Fitting an antibody to a charged helical surface

A helical surface crowded with glutamates and arginines poses an awkward chemical problem. Its charged groups must give up water to meet a binder, and a side chain that complements one may repel its neighbor. Such a surface, with a few hydrophobic residues among the charges, formed the site on an ABC transporter Uup C-terminal domain-containing protein from Rubrobacteraceae. The binder was an antibody Fv. All structures and changes in binding described here were predicted by computation, not observed.

The target sequence, possibly one domain of the protein, was: MEREGPEVRAGKERRMAMAEEIRKLELVRDRLRGVEEIAQTYPEGHDMRTRLDDLHLERVISAVEEELRDLWDRTLHPRGT

The starting heavy and light chains were: VH: QVQLVQSGAEVKKPGASVKVSCKASGYTFTDRKMHWVRQAPGQGLEWIGKIKPYDGETHFNQKFEDRATLTVDRSTSTVYMELSSLRSEDTAVYYCAKDRYENLDYWGQGTTVTVSS VL: DIQMTQSPSSLSASVGDRVTITCRTSGNVRGYLAWYQQKPGKAPKLLIYNANKLQDAVPSRFSGSGSGTDYTLTISSLQPEDFATYYCQHNMYVPYTFGGGTKVEIK

Structure prediction before any mutation:
């Protein structure tokens, strides 16, 4: 019978911290997609639609999506510190 | 209206290269990635790679990395896919497809490339 | 690379039938999975993204479910325009591989 050592406990704490980071970033992504959805309720050519399109929200959401995938990859394939 | 219009059919001999264009309209070209997917006759879909038009960054299926090149012309909102050292098994319909968070929400009409010996 | 296994490879069904197609992945794709419909001579069309989200203008008879390595596309009541080939694709990490496809034919 093997008891949980300090290295196993440290590994569990890192995984839990990473999971919390992922959950927070998923919330950020979901909120940003919500803003994008609302922006799309303005018709094409409307002044507010043009102003919101100039924020380039797609790029921000894409960056968040890329970070989420990277964090998941680190969770599955840890590479040390 | 998002629209992706691809160049016409190509017939090539083994060892040659082909360059397929994909002209985008109806969205902010530099905000969205472009993917390339091919389909051999009677076969399934095969992902080739993607490009970010904003900075030209590319990622490839390693199967194609030595032979495929993706480029952009921002002034014409056009992406190009070049495949070199063609073989008969490269005979396929080649599609460009617009990215939305890594999902392919709009597709070009396809470009048939035939490699015959 | 993540391998994608669709089943069945083909099926025959009647209008009004409930159709279920499965996609199994060789690694956890965390719901980063899409479903596409393709009719002969046409480009694929996105149906479902992020495992269970319905793409705009896609009829509500289409639904997706699953998590981890097991995913399902369901057509609740098959219509004549639904006879097509269906593909799953993951987009967790490069390369974004497709399943082998499921051809849905009229019985």

Numbering runs sequentially along each chain. Antibody residues are marked heavy or light, and unmarked residues belong to the target. Each candidate was built on and compared with the reference, the best design up to that point.

The first candidate carried heavy Lys33→Tyr/Lys52→Arg, in CDR-H1 and CDR-H2. Both lysines had formed salt bridges with Glu66. With these mutations, the binder was predicted to bind far worse, and no reliable pose emerged. Tyrosine removed a positive charge and arginine reshaped the other, so the pairing with Glu66 may have suffered from either.

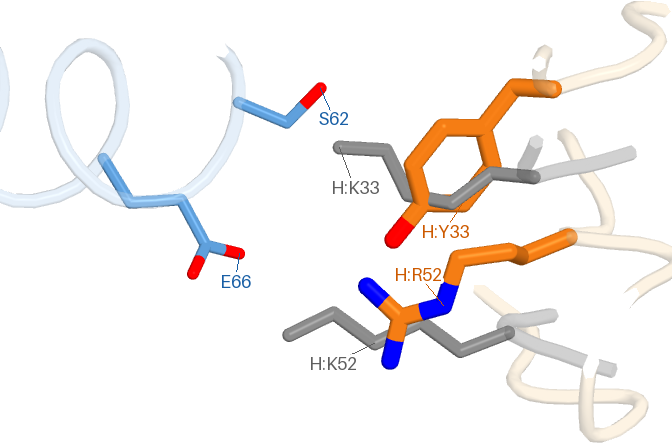
Heavy Lys33→Tyr/Lys52→Arg near Ser62 and Glu66, with old side chains gray, new ones orange and target residues blue. Here and below, any dashes link polar atoms that lie close in one sampled model; the text counts only contacts that most of the models share.

Heavy Thr30→Ile/Tyr101→Phe removed hydroxyl groups from CDR-H1 and CDR-H3. The threonine had hydrogen-bonded to Arg59, while the tyrosine had hydrogen-bonded to Glu36 and lain against Arg33, Glu36, Glu58 and Ile61. Predicted affinity fell steeply, and the complex could not be modelled with confidence. Nonpolar replacements probably left charged target groups poorly satisfied.

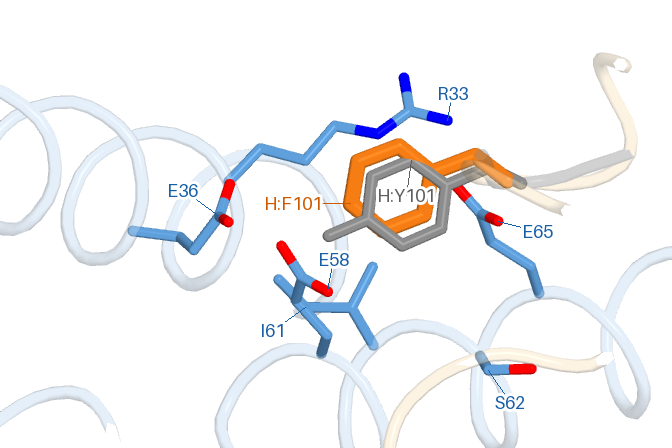
Heavy Tyr101→Phe among Arg33, Glu36, Glu58, Ile61, Ser62 and Glu65.

Heavy Asp31→Asn/Tyr101→Arg altered the same tyrosine, together with a CDR-H1 aspartate that had contacted His56 and formed a salt bridge with Arg59. The pair improved predicted affinity and became the reference. Heavy Arg101 formed salt bridges with Glu36 and Glu58 and packed against Ile61 and Ser62, whereas heavy Asn31 had no stable partner. Elsewhere, light Tyr32 gained a hydrogen bond to Arg29 and light Lys53 a salt bridge to Glu37, while heavy Thr30 lost Arg59. A long cation between glutamates was the likeliest benefit, although it was not tested alone.

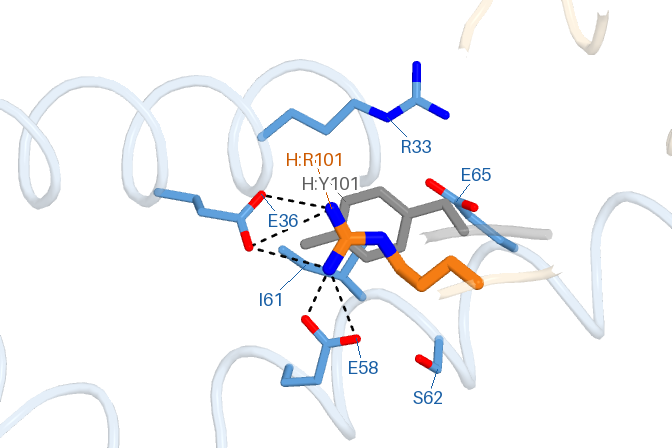
Heavy Tyr101→Arg among Arg33, Glu36, Glu58, Ile61, Ser62 and Glu65.

Heavy Arg101→Asn/light Met92→Leu replaced that arginine and a CDR-L3 methionine, which had rested on Trp72 and hydrogen-bonded through its backbone to Arg69. The binder ended up with much weaker predicted binding and no dependable pose. Short, neutral asparagine could hardly have bridged the glutamates, and branched leucine may have fitted less well than flexible methionine.

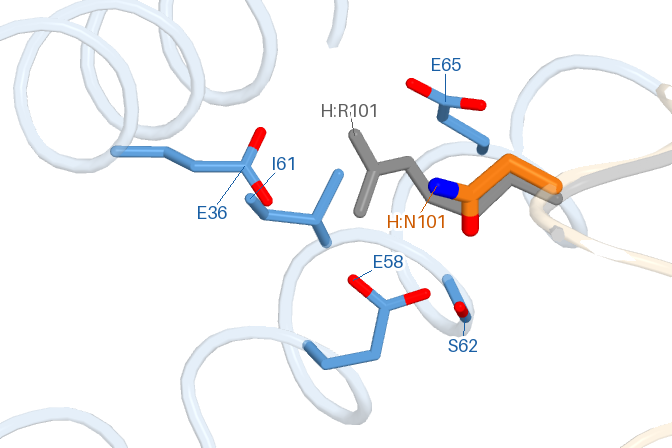
Heavy Arg101→Asn, overlaid on the reference pose, near Glu36, Glu58 and Ile61.

Heavy Arg101→Lys/light Tyr93→Trp kept the charge facing Glu36 and Glu58 and enlarged a CDR-L3 ring that had packed against Leu76. Affinity was expected to drop sharply, and the binder's placement was uncertain. Lysine lacks the broad guanidinium group that lets arginine engage several carboxylates, but the bulky tryptophan could equally have been responsible.

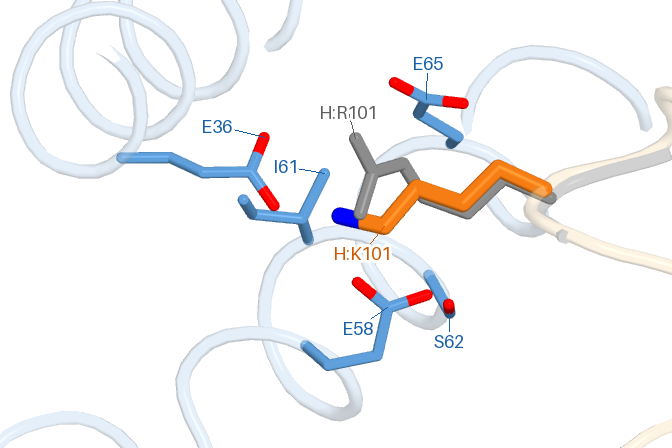
Heavy Arg101→Lys, overlaid on the reference pose, near Glu36, Glu58 and Ile61.

Light Arg30→Leu/Lys53→Asn removed positive charges from CDR-L1 and CDR-L2. The arginine had paired with Glu26 and lain on Trp72, and the lysine had paired with Glu37. These mutations greatly weakened predicted affinity, leaving no credible pose. Giving up both ion pairs together may have cost too much.

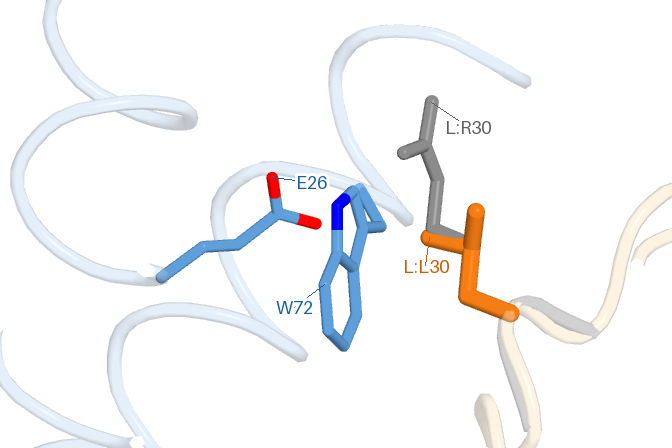
Light Arg30→Leu, overlaid on the reference pose, beside Glu26 and Trp72.

Heavy Glu102→Asp/light Arg30→His changed the same light-chain arginine and shortened a CDR-H3 glutamate, which had packed against Arg69 but sat close to the like charge of Glu66. The binder was predicted to bind better, and this candidate became the reference. Light His30 both packed against and hydrogen-bonded to Trp72, while heavy Asp102 only grazed Arg69. Light Tyr32 gained packing with Glu65, and light Met92 with Arg69, although salt bridges from heavy Lys52 to Glu66 and heavy Arg100 to Glu58 disappeared. A polar ring on the tryptophan or eased repulsion from Glu66 could have explained the gain. The Glu26 salt bridge was evidently dispensable.

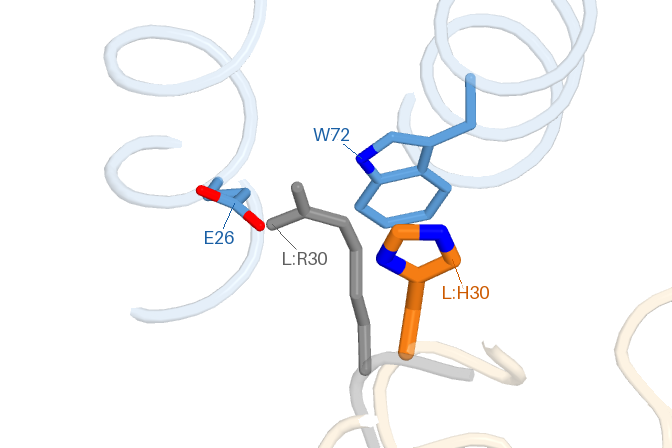
Light Arg30→His beside Glu26 and Trp72.

In heavy Arg32→Tyr/light Val94→Ile, the CDR-H1 arginine had packed and formed a salt bridge with Glu58, and the CDR-L3 valine had made no lasting contact. Predicted affinity held about steady, so the reference was kept. The tyrosine still lay against Glu58 and hydrogen-bonded to Asp53, as heavy Thr28 and Asn31 now did too. These bonds plausibly offset the lost ion pair. The isoleucine found no partner.

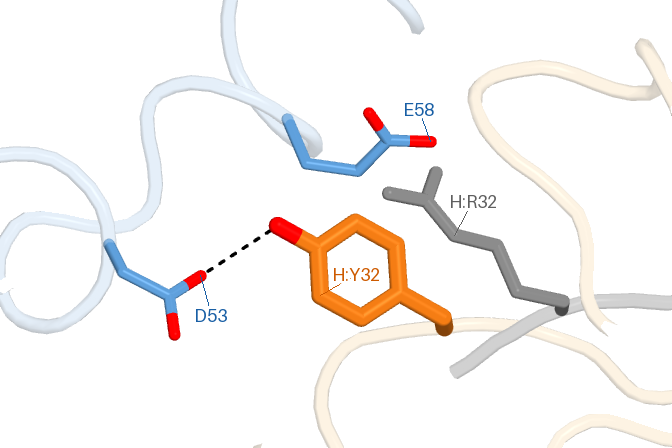
Heavy Arg32→Tyr beside Asp53 and Glu58.

Heavy Asp102→Arg/light Asn91→Asp changed the charges around Arg69, which the aspartate had grazed and the CDR-L3 asparagine had bound through its backbone. The mutations severely reduced predicted affinity, and no pose could be trusted. The new arginine may have been repelled by Arg69, or the new carboxylate by nearby glutamates.

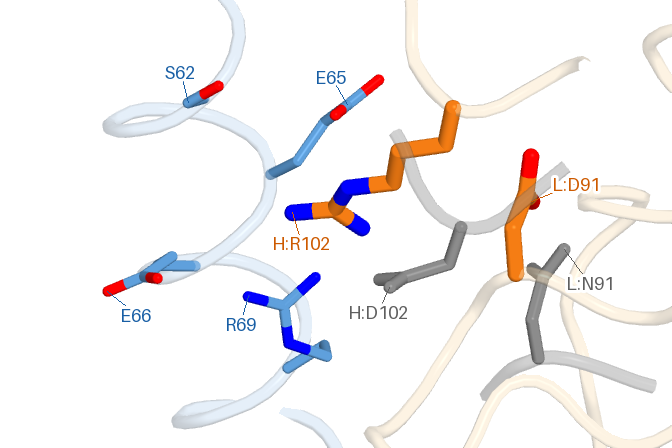
Heavy Asp102→Arg/light Asn91→Asp near Ser62, Glu65, Glu66 and Arg69.

The next candidate combined heavy Arg100→Ile with light Tyr32→Leu/Asn50→Gln/Lys53→Arg. Heavy Arg100 had paired with Glu36 and light Lys53 with Glu37, while light Asn50 had brushed Arg33. Light Tyr32, in CDR-L1, had hydrogen-bonded to Arg29 and packed against Glu65, Arg69 and Trp72. Modelled binding ended up far worse, without a convincing pose. Losing the well-connected tyrosine was a plausible cause, though the other mutations could have contributed.

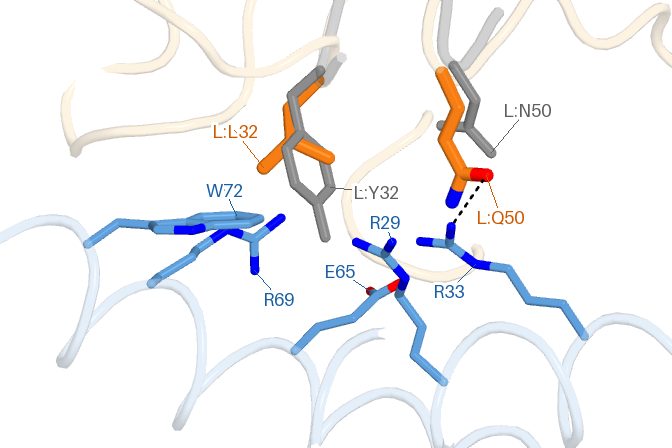
Light Tyr32→Leu/Asn50→Gln near Arg29, Arg33, Glu65, Arg69 and Trp72.

Heavy Arg100→Lys/Arg101→Tyr came with light His30→Arg/Gly31→Asn. Both arginines had paired with Glu36, and heavy Arg101 also with Glu58 and Glu65. The histidine had engaged Trp72, and the glycine had made no steady contact. Predicted affinity fell, and the pose shifted. Heavy Tyr101 packed against Arg33 and Ile61 and hydrogen-bonded to Glu36, while heavy Lys100 scarcely reached Glu37. Light Arg30 lay on Trp72 without a hydrogen bond, light Asn31 remained free, and light Lys53 lost Glu37. New hydrogen bonds to Asp53 and Arg59 apparently could not replace the CDR-H3 salt bridges.

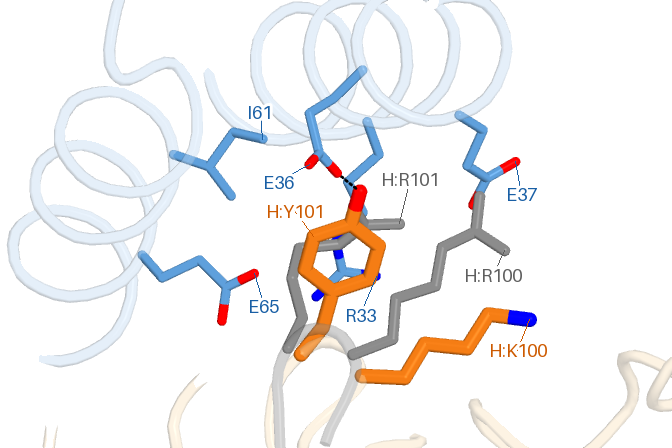
Heavy Arg100→Lys/Arg101→Tyr near Arg33, Glu36, Glu37, Ile61 and Glu65, with the old binder overlaid on the new pose.

Heavy Arg32→Lys/light Tyr32→Arg altered the arginine paired with Glu58 and the tyrosine spanning Arg29, Glu65, Arg69 and Trp72. The pair was computed to weaken affinity drastically, and the binding mode was unresolved. Since the heavy position had tolerated even a neutral residue, the likelier cause was replacing the light-chain ring with a cation between Arg29 and Arg69.

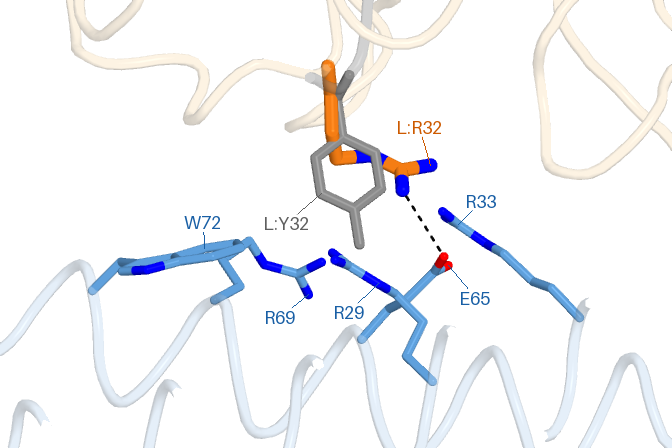
Light Tyr32→Arg among Arg29, Arg33, Glu65, Arg69 and Trp72.

Heavy Arg32→Tyr returned, now with light Lys53→Arg/Asn91→Tyr/Tyr93→Asn. The old residues had, respectively, paired with Glu58, paired with Glu37, bound Arg69 through the backbone and lightly touched Leu76. The binder was predicted to bind better, and all these mutations passed into the reference. Heavy Tyr32 packed against Glu58, light Arg53 and Tyr91 preserved their predecessors' interactions, and light Asn93 hydrogen-bonded to and packed against Asp73. Heavy Thr28 and Thr30 gained hydrogen bonds to Asp53 and Arg59, respectively, while light Met92 lost its backbone bond to Arg69. Better polar pairing at both ends of the site probably helped, but no single mutation could be credited.

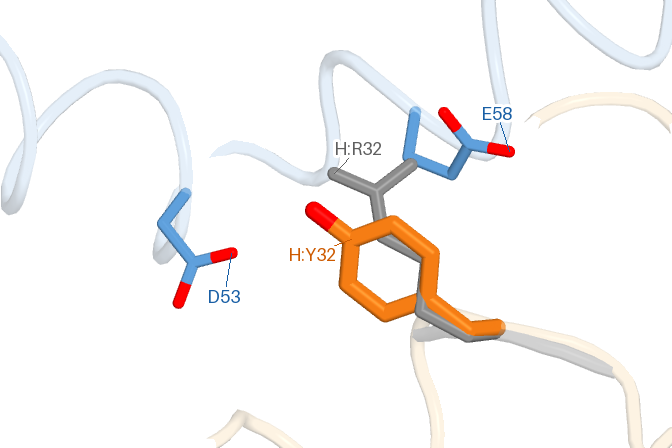
Heavy Arg32→Tyr beside Asp53 and Glu58, with the old binder overlaid on the new pose.

Heavy Tyr32→Gly/Arg101→Thr was combined with light Asn28→Gln/Tyr91→Thr. Heavy Tyr32 had lain on Glu58, and heavy Arg101 had bridged Glu36, Glu58 and Glu65. Light Asn28 had skimmed Leu76, and the light Tyr91 backbone had bound Arg69. Expected affinity fell a long way, with no well-defined pose. Threonine could supply neither the reach nor the charge of arginine, and glycine probably left a gap beside Glu58.

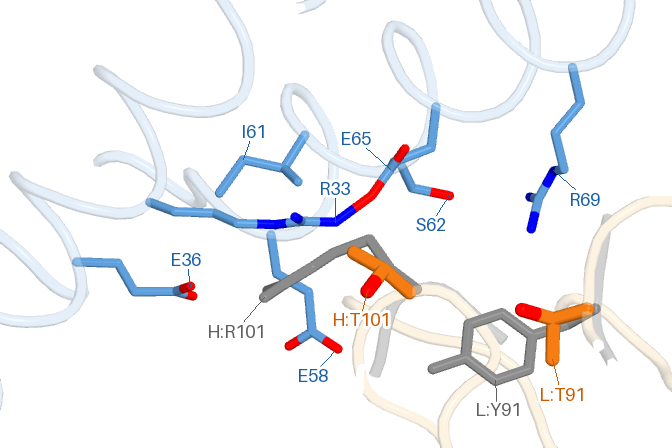
Heavy Arg101→Thr/light Tyr91→Thr near Glu36, Glu58, Ile61, Glu65 and Arg69.

Heavy Asn31→Gln/light Tyr32→Gln changed residues with extensive contacts. The asparagine had by then acquired hydrogen bonds to Asp53, His56 and Arg59. The tyrosine had hydrogen-bonded to Arg29 and Glu65 and packed against Glu65, Arg69 and Trp72. These mutations weakened predicted affinity. Heavy Gln31 made only glancing contacts, and heavy Thr28 and Thr30 lost their hydrogen bonds. Light Gln32 retained Arg69 and Trp72 but lost Arg29 and Glu65. One glutamine seemed too long for its polar network, and the other too slender to replace a ring.

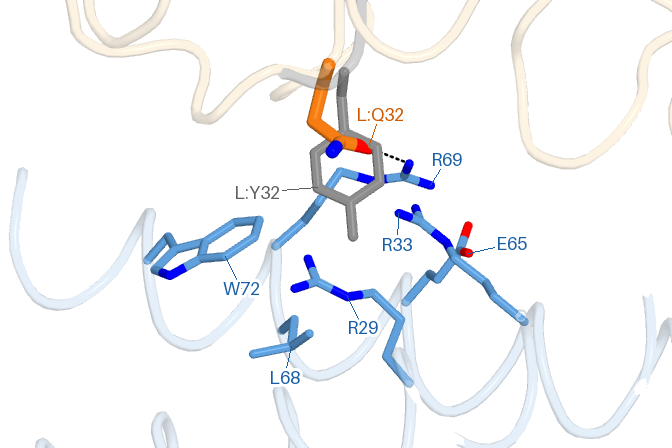
Light Tyr32→Gln among Arg29, Glu65, Arg69 and Trp72.

In light Asp56→Gly/Tyr91→Leu, the CDR-L2 aspartate had just touched Gln40, and the tyrosine had bound Arg69 through its backbone. Modelled binding ended up about as strong as before, and the reference stood. Glycine made no steady contact, and heavy Arg101 lost its packing with Glu58. Leucine kept the backbone hydrogen bond, which suggested that the ring at light 91 was not essential.

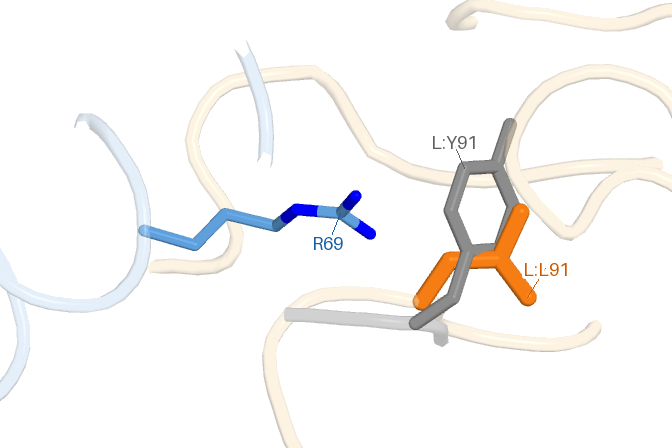
Light Tyr91→Leu beside Arg69.

Heavy Asp102→Ser/light Met92→Tyr replaced an aspartate that now formed a salt bridge with Arg69, despite lying near Glu66, and a methionine packed against Arg69, Trp72 and Asp73. Predicted affinity fell markedly, and no reliable complex was obtained. Serine gave up the ion pair, and a rigid ring may not have fitted the methionine's space.

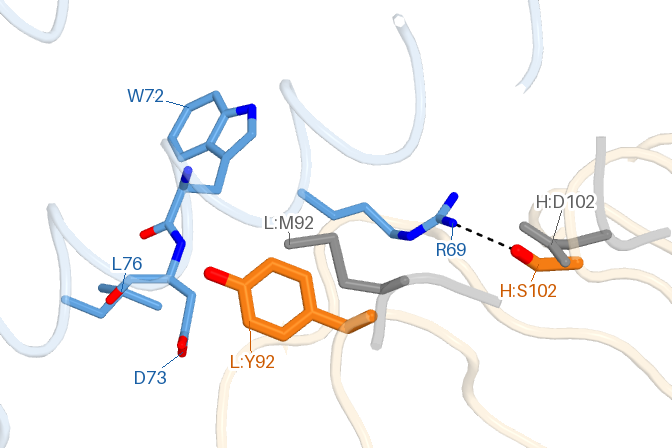
Heavy Asp102→Ser/light Met92→Tyr near Arg69, Trp72, Asp73 and Leu76.

The best design overall carried heavy Asp31→Asn/Arg32→Tyr/Tyr101→Arg/Glu102→Asp and light Arg30→His/Lys53→Arg/Asn91→Tyr/Tyr93→Asn. It was predicted to bind far better than the starting antibody, although confidence in its modelled interface was only moderate.

Its sequences were: VH: QVQLVQSGAEVKKPGASVKVSCKASGYTFTNYKMHWVRQAPGQGLEWIGKIKPYDGETHFNQKFEDRATLTVDRSTSTVYMELSSLRSEDTAVYYCAKDRRDNLDYWGQGTTVTVSS VL: DIQMTQSPSSLSASVGDRVTITCRTSGNVHGYLAWYQQKPGKAPKLLIYNANRLQDAVPSRFSGSGSGTDYTLTISSLQPEDFATYYCQHYMNVPYTFGGGTKVEIK

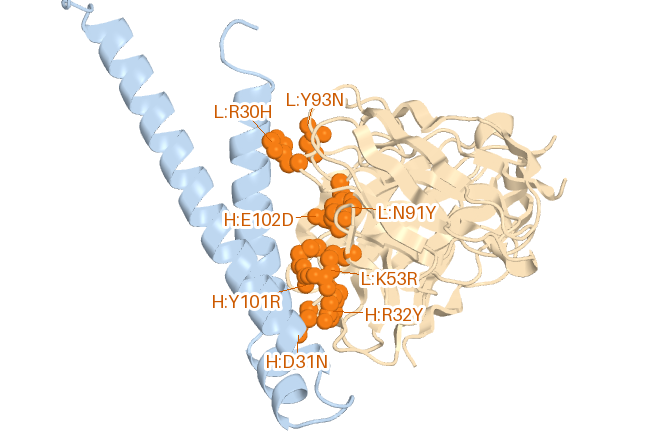
The final complex, with the target pale blue, the binder pale orange and side chains that differ from the start as orange spheres.

The predictions favored an arginine at heavy 101, reaching across Ile61 to Glu36, Glu58 and Glu65, supported by cations at light 53 for Glu37 and heavy 52 for Glu66. Around Arg69 and Trp72, they favored tyrosine at light 32, methionine at light 92, histidine at light 30 and a short acid at heavy 102. Small polar side chains suited the edges, with heavy Thr28, Thr30 and Asn31 meeting Asp53, His56 and Arg59, and light Asn93 meeting Asp73. Heavy 32 accepted arginine or tyrosine, and light 91 accepted asparagine, tyrosine or leucine.

Because mutations always came in groups, these preferences remained inferences. The predictions argued against replacing heavy Arg101, even with lysine, removing the ring at light 32, exchanging light Met92, bringing new positive charge near Arg69, or substituting nonpolar side chains for the partners of charged target residues.